The target was a DUF721 domain-containing protein from the Parcubacteria group.

Target sequence: MFRSIQTRIIKRAQGLKSTALAQKNLDSVIRSFLAEEFGEVGQRLPFTVKLENKKLYVATQSKAAANELVLRSAKLARKMADNNFTIEAISVT

Starting antibody Fv, numbered sequentially along each chain: VH: EVQLVQSGAELKKPGESLKISCKASGYSFTDHWIVWVRQMPGEGLEWMGSILPGFSFARYSLSFEGRVTFSVDKSTTTAYLQWSSLKVSDSAIYYCARDPLNFIDPTGLDPWGQGTLVTVSS VL: DIVMTQSPSSLSASVGDRVTITCRASQSIGNYLNWYQQKPGKAPKVLIYAASKLQSGIPSRFSGSGSGSHFTLTISSLQPEDFATYYCQEDFSLEPLTFGQGTKVEIK

This is the structural model for those sequences.
């Protein structure tokens, strides 16, 4: 009983650190994709991203970038999977 | 009805701080960008920057980065534009507007707030 | 950054006239171009989006055309309420929402 409770507390703390690392890795994967697809523009494009319930949310406030991300969404999903992120949908704003 | 209602006119002196507001109603505040636009007397429209309330993610034009700060209060569905130290050259009308980035049915900026006149004089 | 240049800067016209305003972008922006109308003391309102699509509630005498780097707003028969300043705005670049300098339409 005591070991089980202590193990759960340790796993919760490790889960919080893993979530922060996963977000940093997510940001890096998205930046890499943008740079590969759009070159120097992709390297500089401001964005934020989150992944919730296998739905990727990307915010750029660029309608051109949003359109290109949607058009290339299959390629993005493959790059995400190669980096251990699973997505079933993309929302771009 | 989708509305943006801005705070009233301000008369300030150089060096003073100022925070003006833009109250949103009639839509999901967290889902759309709020855009700030400056119009100097007798001049055109100038994008200052934008904030996405759901992410608290702000973008600033190069001309305004470091000059102003955008913030939001999600509980009151209000966006804020703030100066730490006003200059006479900050005298202008300031608009907020919603960017309804609906990828299926995009439009331009709609609606706009009524504007806030800021006058900075010694 | 993209520079948006409108011409003319101002024009005088009579009620019933056909009015044409142009907007040029310093680079190709596809159809990511909006048109706004602003009357004195009022906030701007959107007329045209995506270069050619008419906003709901805007009279059909307003039309937009063009793509790439050259765009046109046309008012087919100018009405008294159309005397205003008109702005184009690009929605393409890294710093979106660049406006043209405006075109003032005045009564002759």
């Amino acid at each position: 009983m005591f070991r089980s409770i202590q193990t759960r507390i340790i796993k919760r703390a490790q889960g919080l650190k893993s979530t922060a690392l996963a977000q940093k890795n997510l940001d890096s994967v998205i930046r890499s994709f943008l740079a590969e697809e759009f070159g120097e523009v992709g390297q500089r494009l401001p964005f934020t991203v989150k992944l919730e319930n296998k739905k990727l949310y990307v915010a750029t406030q660029s309608k051109a970038a949003a359109n290109e991300l949607v058009l290339r969404s299959a390629k993005l999903a493959r790059k995400m999977a190669d980096n251990n992120f699973t997505i079933e949908a993309i929302s771009v704003t | 009805e989708v509305q943006l209602v801005q705070s009233g006119a301000e008369l300030k002196k150089p060096g003073e701080s100022l925070k003006i507001s833009c109250k949103a109603s009639g839509y999901s505040f967290t889902d759309h960008w709020i855009v700030w636009v400056r119009q100097m007397p007798g001049e055109g429209l100038e994008w200052m920057g934008s904030i996405l309330p759901g992410f608290s993610f702000a973008r600033y034009s190069l001309s305004f980065e470091g000059r102003v700060t955008f913030s939001v209060d999600k509980s009151t569905t209000t966006a804020y534009l703030q100066w730490s130290s006003l200059k006479v050259s900050d005298s202008a009308i300031y608009y907020c507007a919603r960017d309804p980035l609906n990828f299926i049915d995009p439009t331009g900026l709609d609606p706009w707030g009524q504007g806030t006149l800021v006058t900075v004089s010694s | 950054d993209i520079v948006m240049t409108q011409s003319p800067s101002s024009l005088s016209a009579s009620v019933g006239d056909r009015v044409t305003i142009t907007c040029r972008a310093s680079q190709s922006i596809g159809n990511y171009l909006n048109w706004y109308q602003q009357k004195p003391g009022k906030a701007p309102k959107v007329l045209i989006y995506a270069a050619s699509k008419l906003q709901s509630g805007i009279p059909s005498r307003f039309s937009g055309s063009g793509s790439g780097s050259h765009f046109t707003l046309t008012i087919s028969s100018l009405q008294p309420e159309d005397f205003a300043t008109y702005y184009c705005q690009e929605d393409f670049s890294l710093e979106p929402l660049t406006f043209g300098q405006g075109t003032k339409v005045e009564i002759k």

All structures and binding outcomes here were computed rather than measured.

## Round 1: CDR-H2

Proline in place of VH Phe55, with leucine in place of VH Arg59, was worth a look, because it sharply impaired predicted binding. Phe55 had rested on target Thr48 and Lys50, while Arg59 touched target Pro46 and hydrogen-bonded to the Thr60 backbone. The variant could not be placed reliably, perhaps because it lacked both the aromatic ring and the hydrogen-bond donor.

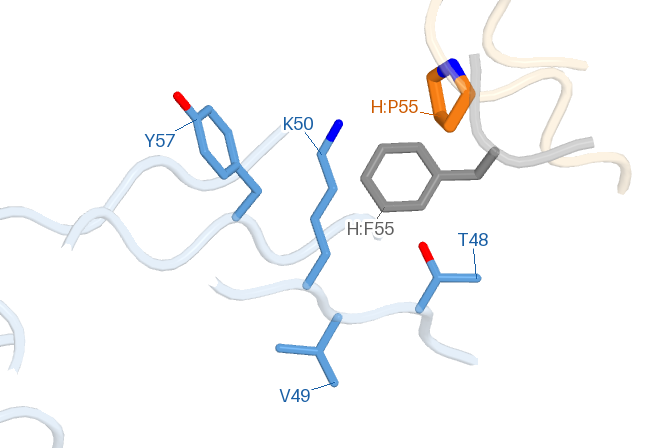
Proline (orange) in place of VH Phe55 (gray), with target residues including Thr48 and Lys50 (blue). Here and below, any dashes link polar atoms that lie close in one sampled model; the text follows the consensus of the predictions, so the two can differ.

## Round 2: Two VH phenylalanines

Leucine in place of both VH Phe57 and VH Phe103 meant a probable large impairment. The first ring had covered target Pro46, Phe47 and Thr48, and the second the target helix at Ala66, Asn67 and Val70. No trustworthy complex emerged, and neither change could be blamed alone.

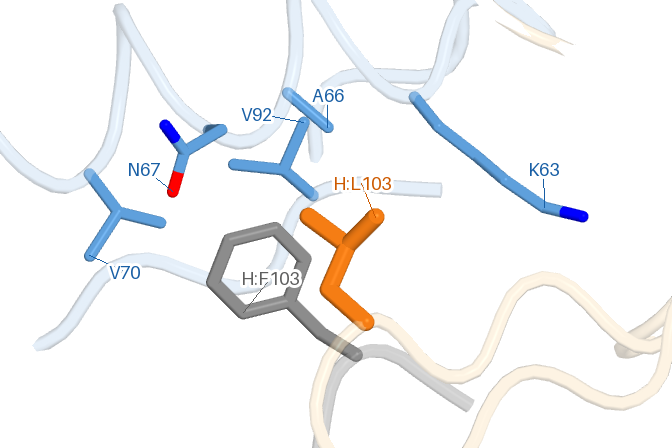
Leucine in place of VH Phe103, overlaid on the parent pose near target Ala66, Asn67 and Val70.

## Round 3: VH 57 and VL 94

The binder bearing histidine in place of VH Phe57 and tryptophan in place of VL Leu94 was predicted to fall far short of the parent sequence. Leu94 had nestled against target Val41, Arg44 and Leu45. Histidine's polarity or tryptophan's bulk may have interfered, but the pose was too uncertain to tell.

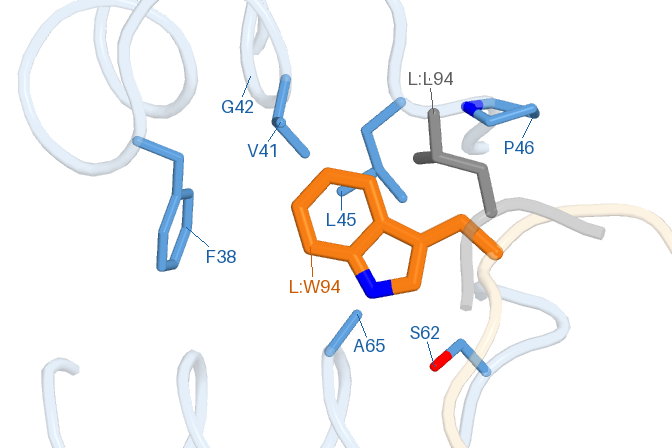
Tryptophan in place of VL Leu94, with target Phe38, Val41 and Leu45.

## Round 4: VH 33 and VL 91

Applied to this binder, tyrosine in place of both VH Trp33 and VL Asp91 was predicted to be highly detrimental. Trp33 had lain against target Ala59 and Gln61, and Asp91 had formed a salt bridge with target Lys63. Neutral tyrosine could not supply that charge, a plausible cost, though no dependable structure resulted.

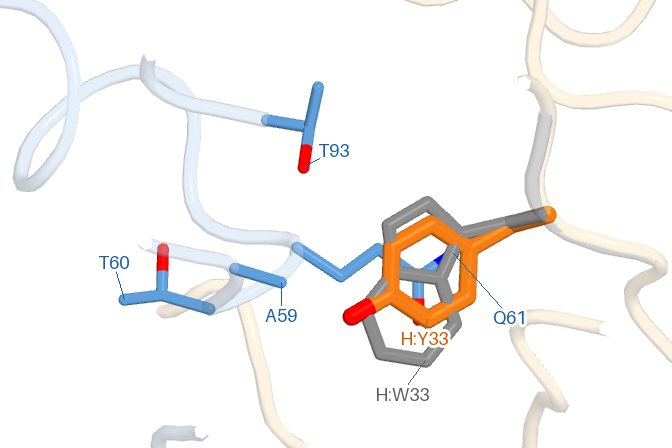
Tyrosine in place of VH Trp33, overlaid on the parent pose near target Ala59 and Gln61.

## Round 5: VH 35 and VH 107

Next came threonine in place of VH Val35 and aspartate in place of VH Thr107, and the computed consequence for complex formation was a large loss. The originals had only grazed target Gln61 and Lys63, respectively. The variant had no convincing pose, which such faint contacts did not explain.

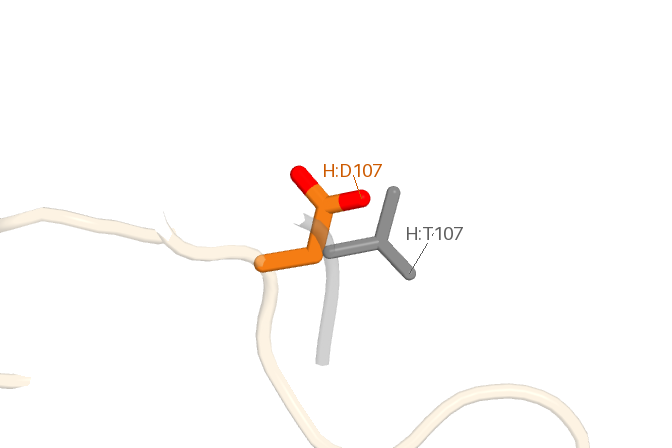
Aspartate in place of VH Thr107, with no target residue near enough to draw.

## Round 6: Both CDR3 loops

Proline in place of VH Leu101, with glycine in place of VL Ser93, deserved a look, because it improved predicted binding. Leu101 had touched target Gln61, Lys63 and Thr93, whereas proline made no lasting contact. Glycine, like serine, only brushed target Ser62. The contacts did not explain the gain, though loop shape might have. Both changes entered the parent sequence.

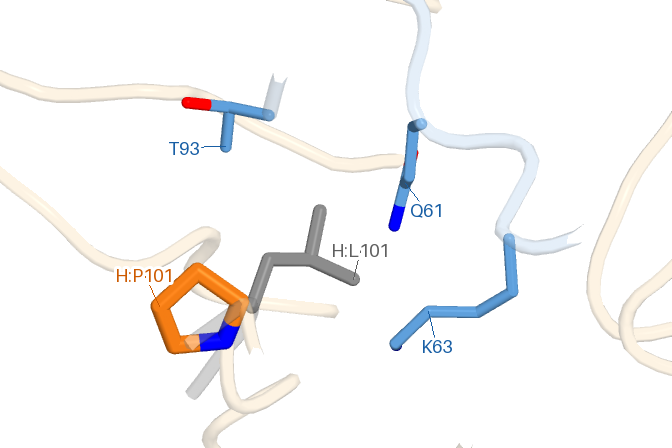
Proline in place of VH Leu101, with target Gln61, Lys63 and Thr93.

## Round 7: VL 94

Phenylalanine in place of VL Leu94 brought a probable improvement and was kept. The ring retained target Val41 and Leu45, left Arg44, and reached Phe38, Ala64 and Ala65, apparently filling this nonpolar patch better. Nearby, the backbone of VL Phe92 gained hydrogen bonds to the target backbone at Lys63 and Ala64, and that of VL Gly93 bonded to target Ser62. In exchange, VH Asp99 lost its salt bridge to target Lys63, and VL Tyr32 left target Ala64.

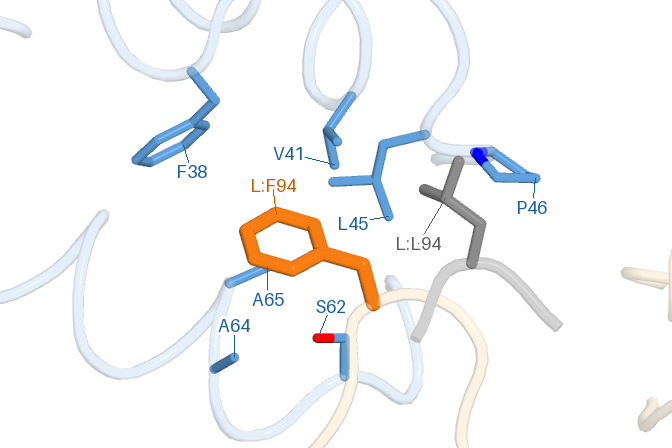
Phenylalanine in place of VL Leu94, with target Phe38, Val41, Leu45, Ala64 and Ala65.

## Round 8: VH 33 and VH 103

The binder bearing asparagine in place of both VH Trp33 and VH Phe103 greatly underperformed the parent sequence in the prediction. Trp33 had spanned target Ala59 through Gln61, and Phe103 had leaned on target Lys63. Small polar amides probably could not replace that packing surface, and the binder's position was left unresolved.

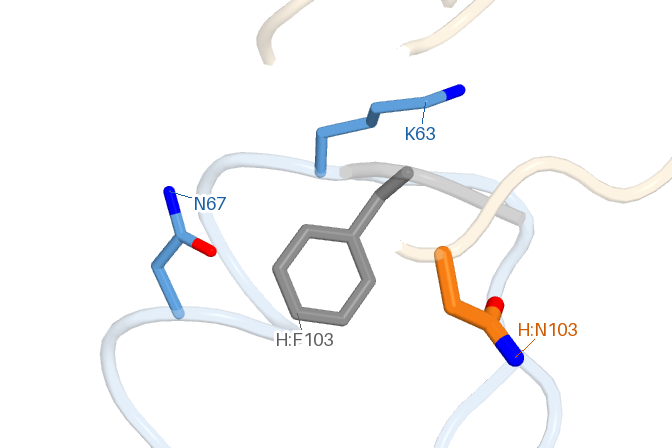
Asparagine in place of VH Phe103, overlaid on the parent pose near target Lys63 and Asn67.

## Round 9: VH 101 and VL 92

Glycine in place of VH Pro101, applied with tyrosine in place of VL Phe92, was predicted to be beneficial. Proline had by then skimmed target Thr93, while glycine held no steady contact. Tyrosine preserved the packing and backbone hydrogen bonds with target Lys63 and Ala64. Elsewhere, VH Phe103 gained target Val70 and VL Pro96 eased off target Gln61. The contacts singled out neither change, and both were carried forward.

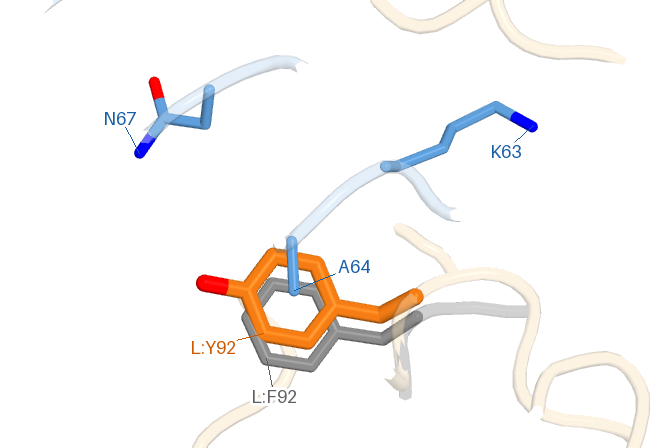
Tyrosine in place of VL Phe92, with target Lys63, Ala64 and Asn67.

## Round 10: VH 57

For valine in place of VH Phe57, the modelled consequence was a large loss of binding. The ring had stretched across target Pro46, Phe47 and Thr48, but valine reached only Pro46. VH Trp33 and VH Phe55 also lost packing, and new contacts, including a salt bridge from VH Glu65 to target Arg44, did not compensate. This lone change suggested that the site needed a broad side chain.

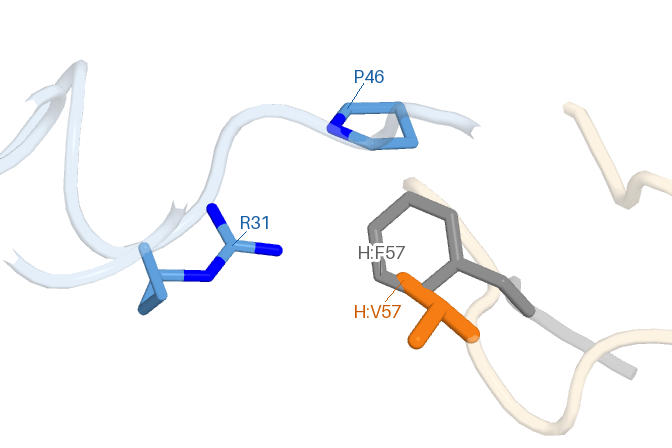
Valine in place of VH Phe57, with the parent overlaid on the new pose near target Arg31 and Pro46.

## Round 11: Two aspartates

Proline in place of VH Asp99, with glycine in place of VL Asp91, merited attention, because it severely impaired predicted binding. Asp99 had hydrogen-bonded to target Gln61, and Asp91 had paired with target Lys63. Neither replacement offered a polar side chain, which may be why no credible complex formed.

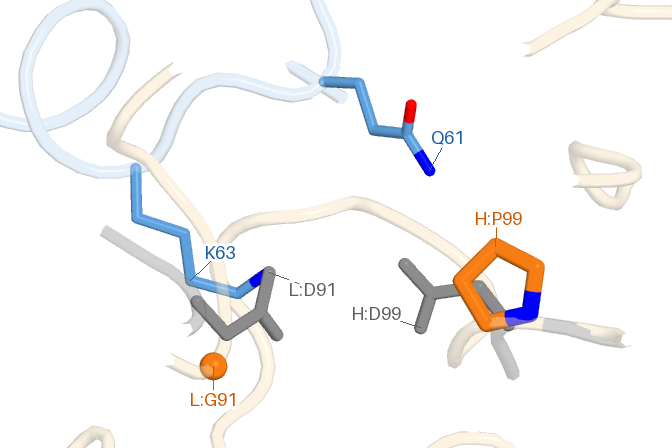
Proline in place of VH Asp99 and glycine in place of VL Asp91, overlaid on the parent pose near target Gln61 and Lys63.

## Round 12: VL 96

Threonine in place of VL Pro96 amounted to a probable major impairment. Proline had only grazed target Gln61, and threonine made no stable contact. Contacts were actually gained elsewhere, including a salt bridge from VL Glu95 to target Arg44, so they left the result unexplained. Proline's rigidity may have helped hold CDR-L3 in shape.

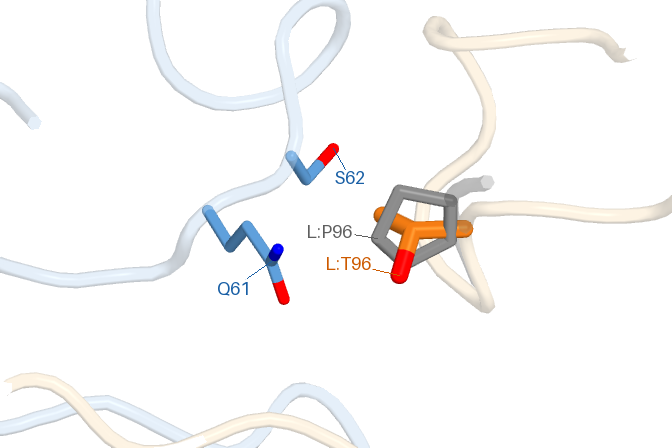
Threonine in place of VL Pro96, with target Gln61 and Ser62.

## Round 13: CDR-L1

The binder bearing asparagine in place of VL Tyr32 was predicted to underperform the parent sequence. Tyrosine had pressed against target Lys63, which asparagine scarcely reached. VH Phe103 lost that lysine too, although VH Trp33 gained target Thr93. The tyrosine ring had probably sheltered the lysine's long hydrocarbon stem.

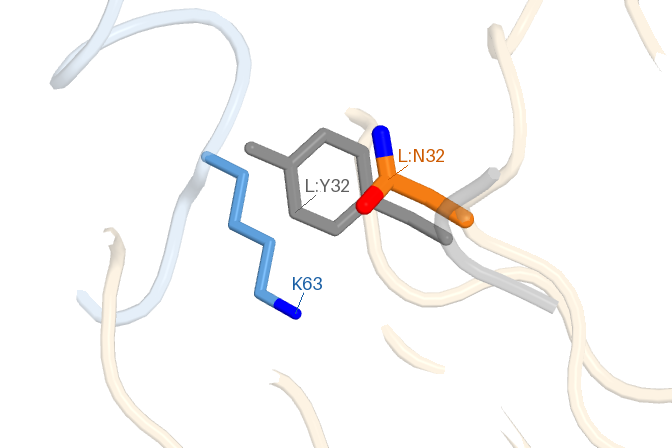
Asparagine in place of VL Tyr32, with target Lys63.

## Round 14: VH 57 and VH 103

Applied together, leucine in place of VH Phe57 and tyrosine in place of VH Phe103 were predicted to be strongly detrimental. Leucine kept target Phe47 and Thr48 but lost Pro46. Tyrosine kept target Lys63, Ala66 and Val70, adding packing and a hydrogen bond at Asn67. The earlier valine result made position 57 the likelier cause, though this pair could not establish it.

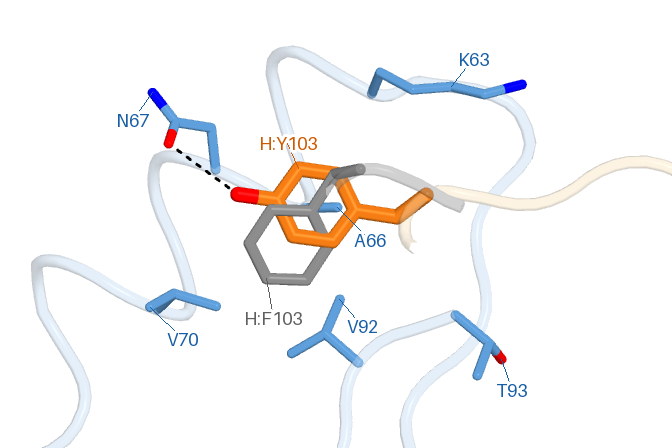
Tyrosine in place of VH Phe103, with target Lys63, Ala66, Asn67 and Val70.

## Round 15: VH 52 and VH 103

With isoleucine in place of VH Leu52 and leucine in place of VH Phe103, the computed consequence for binding was a gain. Isoleucine, like its predecessor, lightly touched target Ala59 and Thr93. Leu103 held target Lys63 and Ala66 and traded Val70 for Asn67, while VH Phe55 gained target Ala59. Both changes were kept, with credit unassigned. Position 103 apparently needed no ring, which pointed to position 57 as the trouble in round 2.

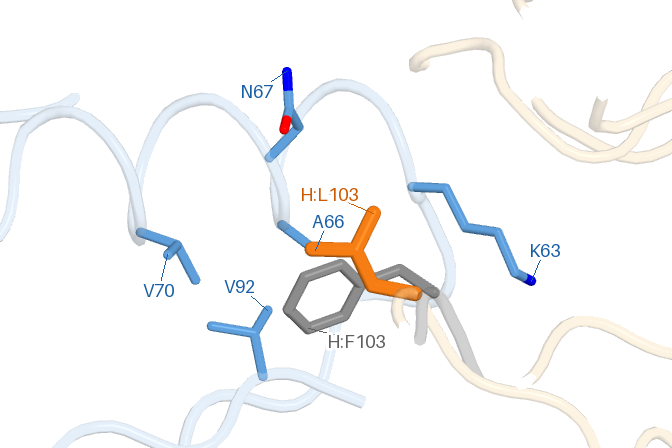
Leucine in place of VH Phe103, with target Lys63, Ala66, Asn67 and Val70.

## Round 16: CDR-L3

Glutamate in place of VL Gly93, with leucine in place of VL Phe94, was worth examining, because it greatly weakened predicted binding. Glutamate met target Val41, but the backbone bond to target Ser62 disappeared. Leucine regained target Arg44 and gave up Ala64 and Ala65. VL Tyr92 lost its packing and backbone bond with target Lys63, while VH Asp99 recovered its salt bridge there. This resembled round 7 in reverse, although glutamate may have added its own cost.

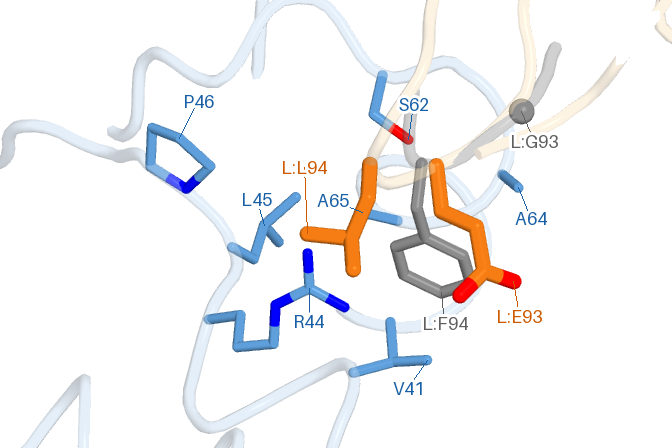
Glutamate in place of VL Gly93 and leucine in place of VL Phe94, with target Val41, Arg44, Leu45 and Ser62.

## What the predictions favored

The best design came from round 15 and was predicted to bind far better than the start. It carried VH Ile52, Gly101 and Leu103, and VL Tyr92, Gly93 and Phe94.

Final sequence: VH: EVQLVQSGAELKKPGESLKISCKASGYSFTDHWIVWVRQMPGEGLEWMGSIIPGFSFARYSLSFEGRVTFSVDKSTTTAYLQWSSLKVSDSAIYYCARDPGNLIDPTGLDPWGQGTLVTVSS VL: DIVMTQSPSSLSASVGDRVTITCRASQSIGNYLNWYQQKPGKAPKVLIYAASKLQSGIPSRFSGSGSGSHFTLTISSLQPEDFATYYCQEDYGFEPLTFGQGTKVEIK

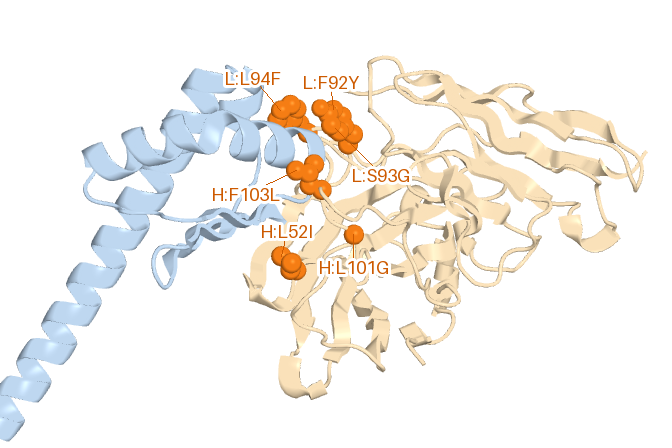
The final complex, with the target pale blue, the binder pale orange and side chains that differ from the start as orange spheres.

In VH, the predictions favored aromatic faces along the target's strands and adjoining loops: Phe57 over target Pro46 through Thr48, Phe55 over target Thr48, Lys50, Tyr57 and Ala59, and Trp33 over target Ala59 through Gln61. Hydrogen bonds ran from VH Ser50 and Asp99 to target Gln61, and from VH Arg59 to the target's Thr60 backbone.

Around target Lys63, they favored a negative charge at VL Asp91, with packing from VL Tyr32, VL Tyr92 and nonpolar VH Leu103. The target's Val41 and Leu45 patch suited VL Phe94, alongside backbone hydrogen bonds from VL Tyr92 and Gly93. VH 101 needed no side chain.

They argued against shrinking VH Phe57 or VL Tyr32, removing both interface aspartates, or treating VL Pro96 as expendable because it hardly touched the target.